Scientist: The target is a RelE/StbE family mRNA interferase toxin from candidate phyla bacteria: MNKDQQKVDYSKTFDKQLRKSPLKIKIAFRRRLELFLQNSFHPILNNHPLSGKLAGYRSINITGDWRAIYSKANNTKGDTLIVFEMIGTHSQLYKN

The starting nanobody, numbered sequentially, is: EVQLVESGGGLVQAGGSLRLSCVASGINFGRSFLAWYRQPPGNERDWVATIMYDDTDYADSVKGRFTVSRDNAKNTLYLQMNSLEPEDTATYYCWDILNNIWGQGTLVTVSS

Modelled complex:
């Protein structure tokens, strides 16, 4: 199955957070990522922009209170790069 | 460039076993999310199994029969398939989700 020209990468922070997350969350993230790659605005994802200090980032729902925060950037070739920056519960992500 | 090459497919009798391999070049599997999918003849690709770091997840239809594993030193993803059924007949693909790269597929045919 061919995908769009979007590429997905992970920050070091995201990797550490996902690696430490419960198995249920890893499974849920995989399922949401697959859906995101097919249609990043699928209603289940509740994909929406963030404001304030997180302006320029977006959020998608994983399961329950868990969210993944991502950004968009262009690489040097002009392709769109999606970077997942953080994953956690609502309280973990907005505690700072 | 990243390439994924599956192997190990073939014809097997129901109840038998096969081990599929997916060898990667151009990437380090240690940080990749890796999956097996299969496409039965005339049907859509169906998810089979995923490995994320040290954790695994399986489709209900293969739980207890299939085991996904990874050997990072050999840059190889494996799918051990036991107790095969005719419904497991499909072309099996490996997928590196982060790089959005699919292998070419390897055909598994399970005869009754």
């Amino acid at each position: 199955m061919n995908k769009d020209q979007q590429k997905v990468d992970y920050s070091k922070t995201f990797d550490k957070q996902l690696r430490k997350s419960p198995l249920k969350i890893k499974i849920a993230f995989r399922r949401r990522l697959e859906l995101f790659l097919q249609n990043s605005f699928h209603p289940i994802l509740n994909n929406h922009p963030l404001s304030g200090k997180l302006a320029g980032y977006r959020s998608i729902n994983i399961t329950g209170d868990w969210r993944a925060i991502y950004s968009k950037a262009n690489n040097t070739k002009g392709d769109t790069l999606i970077v997942f920056e953080m994953i956690g519960t609502h309280s973990q992500l907005y505690k700072n | 460039e990243v390439q994924l090459v599956e192997s190990g497919g073939g014809l097997v009798q129901a109840g038998g076993s096969l081990r599929l391999s997916c060898v990667a070049s151009g990437i380090n599997f240690g940080r990749s999310f890796l999956a097996w999918y299969r496409q039965p003849p005339g049907n859509e690709r169906d998810w089979v199994a995923t490995i994320m770091y040290d954790d695994t997840d399986y489709a209900d239809s293969v739980k207890g029969r299939f085991t996904v594993s990874r050997d990072n030193a050999k840059n190889t993803l494996y799918l051990q398939m036991n107790s095969l059924e005719p419904e497991d007949t499909a072309t099996y693909y490996c997928w590196d989700i982060l790089n959005n790269i699919w292998g070419q597929g390897t055909l598994v045919t399970v005869s009754s």

Colleague: All structures and binding outcomes here are computed predictions, not measurements.

Scientist: The binder's Leu98, in CDR3, rests against target Tyr10. Does Leu98→Met improve binding?

Colleague: Yes, predicted binding improves. Met98 keeps Tyr10, hydrogen-bonds to it through the backbone and reaches target Phe29, perhaps because its chain is longer and more flexible. This becomes the parent sequence.

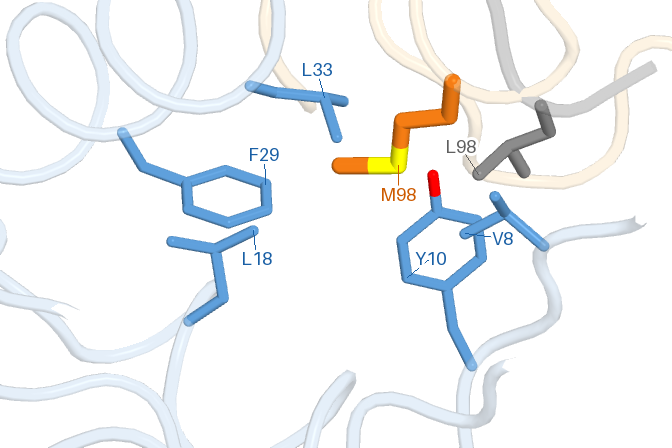
Leu98→Met near target Tyr10 and Phe29, with the old side chain gray, the new orange and target residues blue. Throughout, dashed lines are the polar contacts of just the one model drawn; the text counts only contacts that most of the models share.

Scientist: In CDR2, Tyr53 hydrogen-bonds to target Asp15 and touches Leu18, Arg19 and Lys26; Asp55 touches target Leu23 and salt-bridges Lys26. Would Tyr53→Phe with Asp55→Phe tighten or loosen the grip?

Colleague: Tighten it, in the prediction, so both stay. The pose shifts: Phe53 meets target Tyr10, Asp15, Leu18 and Arg19, and Phe55 covers Leu23, Lys26 and Ile27. Burying nonpolar surface may outweigh the lost polar bonds.

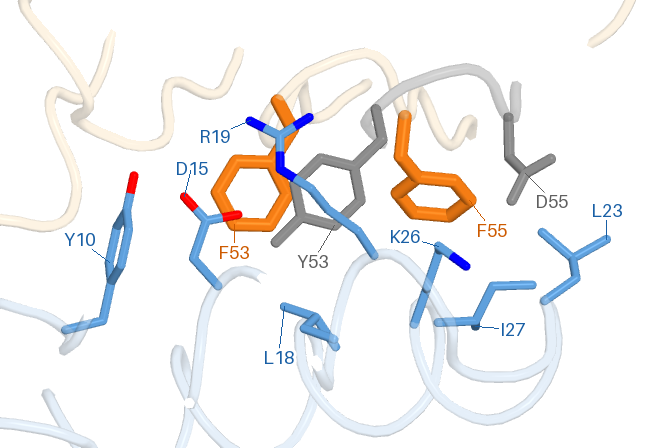
Tyr53→Phe and Asp55→Phe among target Tyr10, Asp15, Leu18, Arg19, Leu23, Lys26 and Ile27.

Scientist: Asn99 in CDR3 only grazes target Lys7. Suppose Asn99→Val were introduced?

Colleague: Binding would probably weaken. Valine merely brushes target Gln6 and Lys7, so it may add greasy surface without burying it.

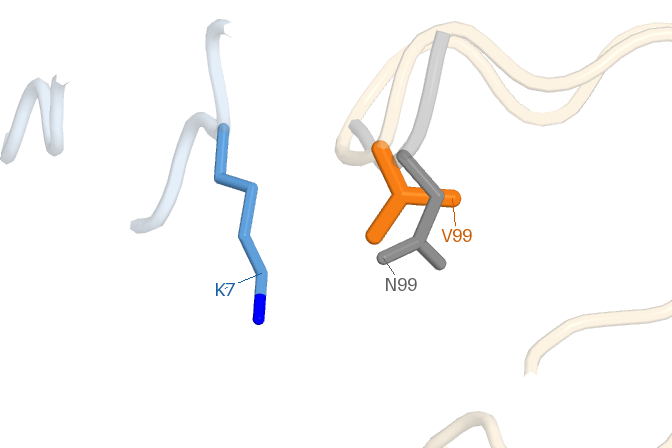
Asn99→Val beside target Lys7.

Scientist: Does Asn99→Ile bind better when paired with Asp54→Glu, at a CDR2 position that skims target Arg19?

Colleague: No, predicted binding is far worse. Glu54 finds no lasting contact, Ile99 hardly reaches target Val8, and the binder's Phe55 loses Lys26. I can't divide the blame.

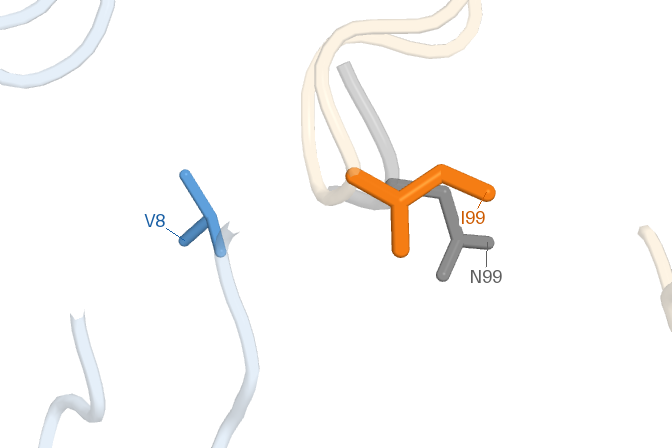
Asn99→Ile near target Val8, with the old binder laid onto the new pose.

Scientist: Met52 in CDR2 lies against target Lys26 and Arg30. Met98 touches target Val8 and Tyr10, with a backbone hydrogen bond to Val8. Is Met52→Leu plus Met98→Leu a help or a hindrance?

Colleague: A large predicted hindrance. No reliable bound arrangement emerges, and either mutation could be responsible.

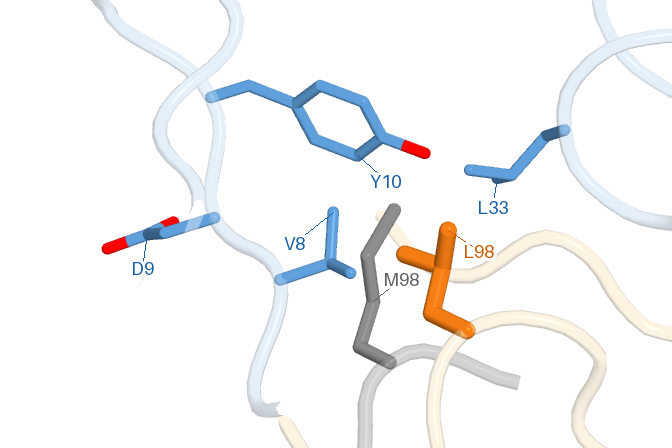
Met98→Leu near target Val8, Asp9, Tyr10 and Leu33.

Scientist: What happens to binding with Met52→Leu alone?

Colleague: It likely drops sharply, again without a trustworthy pose, so this mutation suffices for the loss. Branched leucine may not fit where slender methionine lies along target Lys26 and Arg30.

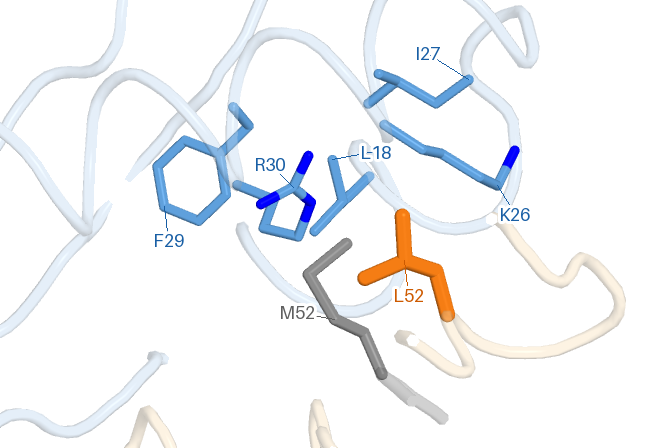
Met52→Leu near target Lys26, Phe29 and Arg30.

Scientist: Asn100 in CDR3 has no consistent target contact. Does Asn100→Leu make the binder stick better?

Colleague: Yes, predicted binding improves. Leu100 settles against target Gln6 and Leu37, probably adding a hydrophobic anchor, although the binder's Trp95 and Thr50 lose their hold on Glu34. It joins the parent sequence.

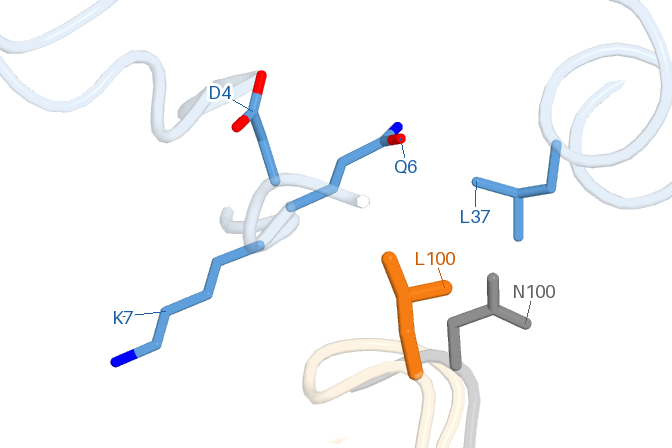
Asn100→Leu beside target Gln6, Lys7 and Leu37.

Scientist: Would Leu100→His, at that same Gln6 and Leu37 patch, tighten or loosen things?

Colleague: Loosen them, by prediction. Histidine loses target Leu37 and scarcely meets Gln6. A flat, polar ring seems a poorer partner for leucine.

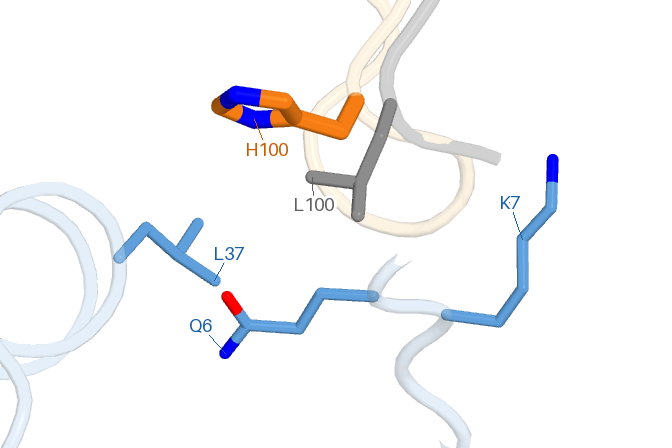
Leu100→His beside target Gln6, Lys7 and Leu37.

Scientist: Ile97 in CDR3 contacts target Leu33. Suppose we make Ile97→Phe?

Colleague: Binding would probably weaken. Phe97 adds target Glu34, Leu37 and a backbone hydrogen bond to Tyr10, but the binder's Arg31 loses Tyr10. The bigger ring may gain contacts at its neighbors' expense.

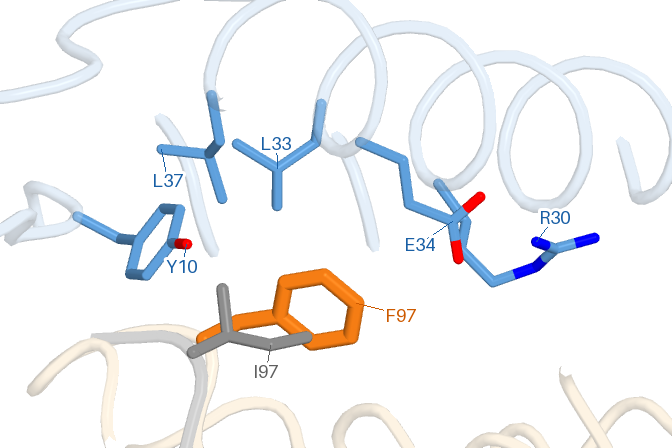
Ile97→Phe among target Tyr10, Leu33, Glu34 and Leu37.

Scientist: Phe53 touches target Tyr10, Asp15, Leu18 and Arg19, while Leu100 holds Gln6 and Leu37. Does Phe53→Leu with Leu100→Phe bind better?

Colleague: No, it is expected to bind worse. Leu53 keeps the same partners, while Phe100 loses target Leu37 and only brushes Asn2 and Gln6. That hints at poor fit at 100, though neither mutation is isolated.

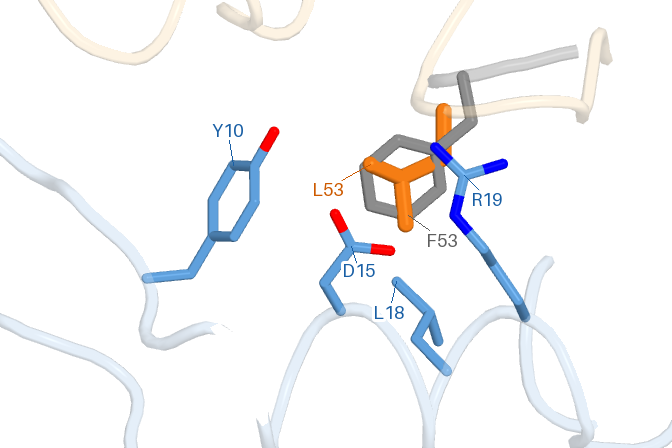
Phe53→Leu among target Tyr10, Asp15, Leu18 and Arg19.

Scientist: Phe33 in CDR1 contacts target Tyr10 and Leu33, and Asp57 in CDR2 salt-bridges target Arg30. What is your verdict on Phe33→His with Asp57→Phe?

Colleague: A major predicted hindrance, leaving no dependable pose. One mutation puts polarity against a nonpolar patch and the other removes a charge pair; either might be costly.

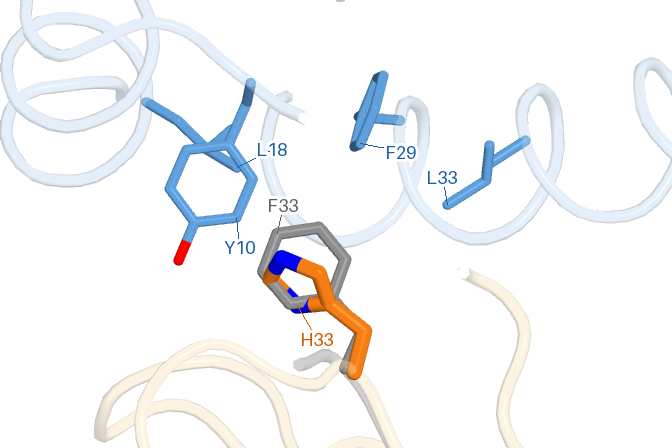
Phe33→His near target Tyr10, Phe29 and Leu33, with the variant laid onto the earlier design's pose.

Scientist: Thr50 in CDR2 also leans on target Arg30. What happens in the Thr50→Leu variant?

Colleague: Binding likely falls steeply, and the binder can't be placed with confidence. Perhaps there is no room for a larger side chain beside Arg30.

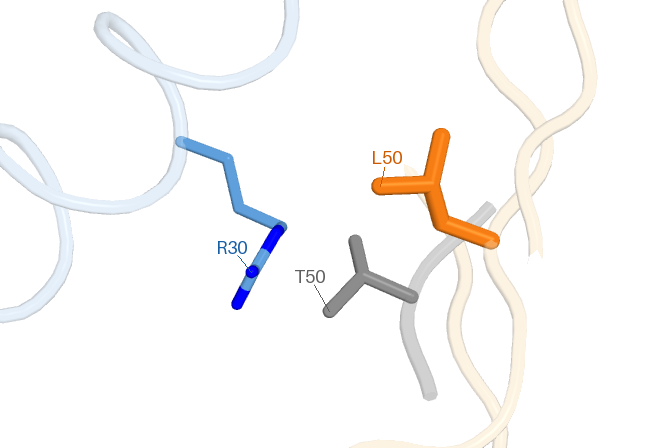
Thr50→Leu beside target Arg30.

Scientist: Phe55 covers target Leu23, Lys26 and Ile27, and Leu100 meets Gln6 and Leu37. Does Phe55→Val with Leu100→Asn improve binding?

Colleague: No, predicted binding becomes much worse. Val55 misses target Ile27, and Asn100 loses Leu37. Both give up hydrophobic contact, and asparagine has already trailed leucine here, so valine's share is unclear.

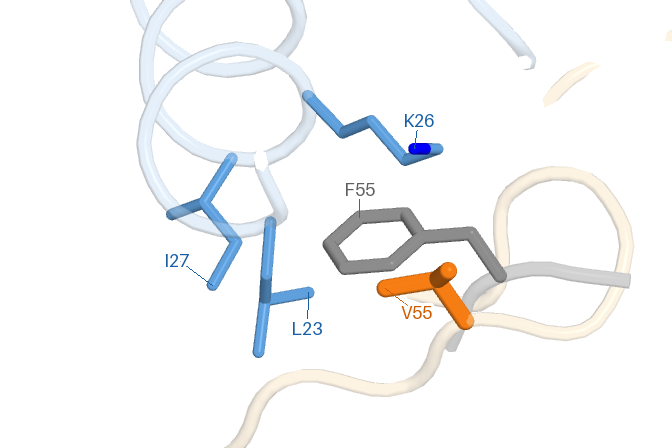
Phe55→Val beside target Leu23, Lys26 and Ile27.

Scientist: Would Phe53→Tyr alone, amid target Tyr10, Asp15, Leu18 and Arg19, tighten or loosen the grip?

Colleague: Loosen it greatly, in the model. Tyr53 regains the hydrogen bond to target Asp15 but loses Tyr10, and the binder's Met52 leaves Arg30. Accommodating the hydroxyl may cost more than its bond repays.

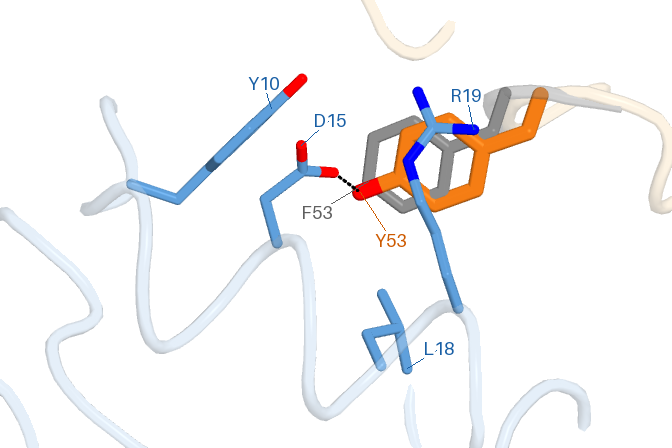
Phe53→Tyr among target Tyr10, Asp15, Leu18 and Arg19.

Scientist: Arg31 in CDR1 salt-bridges target Asp9, and both touches and hydrogen-bonds to Tyr10. Suppose Arg31→Met were introduced?

Colleague: Binding would probably weaken drastically, with no convincing complex predicted. Methionine offers length but no charge or side-chain hydrogen-bond donors, which this site seems to need.

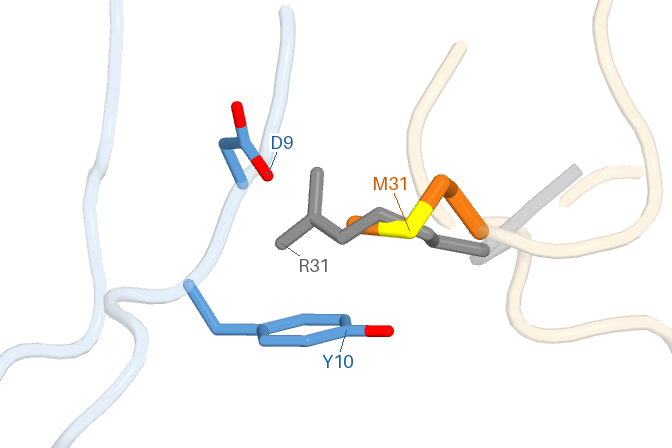
Arg31→Met near target Asp9 and Tyr10, with the variant laid onto the earlier design's pose.

Scientist: Phe33 touches target Tyr10 and Leu33, and Met98 lies along Val8 and Tyr10. Does Phe33→Trp with Met98→Leu bind better?

Colleague: Yes, predicted binding goes up, and both are kept. Trp33 holds its old partners and adds target Phe14, Phe29 and Phe84, while Leu98 preserves methionine's contacts. The larger ring plausibly fills an aromatic pocket, though its effect isn't isolated.

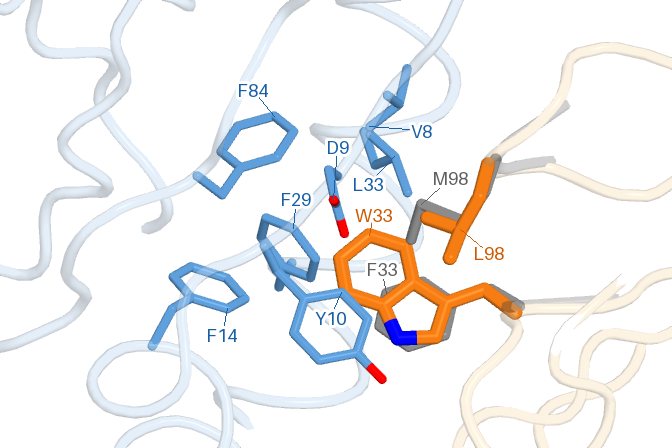
Phe33→Trp and Met98→Leu among target Val8, Tyr10, Phe14, Phe29, Leu33 and Phe84.

Scientist: Which design comes out best overall?

Colleague: That last variant, predicted to bind far better than the start, with a confidently modelled interface. It carries Phe33→Trp, Tyr53→Phe, Asp55→Phe and Asn100→Leu, with 98 back to leucine: EVQLVESGGGLVQAGGSLRLSCVASGINFGRSWLAWYRQPPGNERDWVATIMFDFTDYADSVKGRFTVSRDNAKNTLYLQMNSLEPEDTATYYCWDILNLIWGQGTLVTVSS

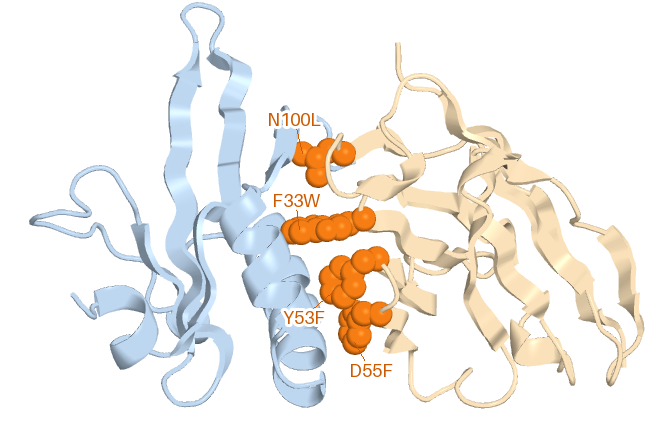
The whole final complex, with the target pale blue, the binder pale orange and side chains that differ from the start as orange spheres.

Scientist: So what does this target want from a binder?

Colleague: The predictions favor well-fitted hydrophobic side chains: tryptophan at binder position 33 for the pocket around target Tyr10 and Phe29, phenylalanines at 53 and 55 over the helical surface from Leu18 to Ile27, and leucine at 100 against Leu37. Binder Ile97 covers target Leu33, and leucine or methionine at 98 forms a backbone hydrogen bond with the strand at Val8.

They also favor keeping the binder's Arg31 paired with target Asp9, and Asp57 paired with target Arg30, which is flanked by binder Trp47, small Thr50 and unbranched Met52.

They argue against leucine at 50 or 52, extra bulk at 97, a hydroxyl on the ring at 53, polar residues at 100, losing the charge at 31, and branched hydrophobic residues at 99, where there seems little to bury.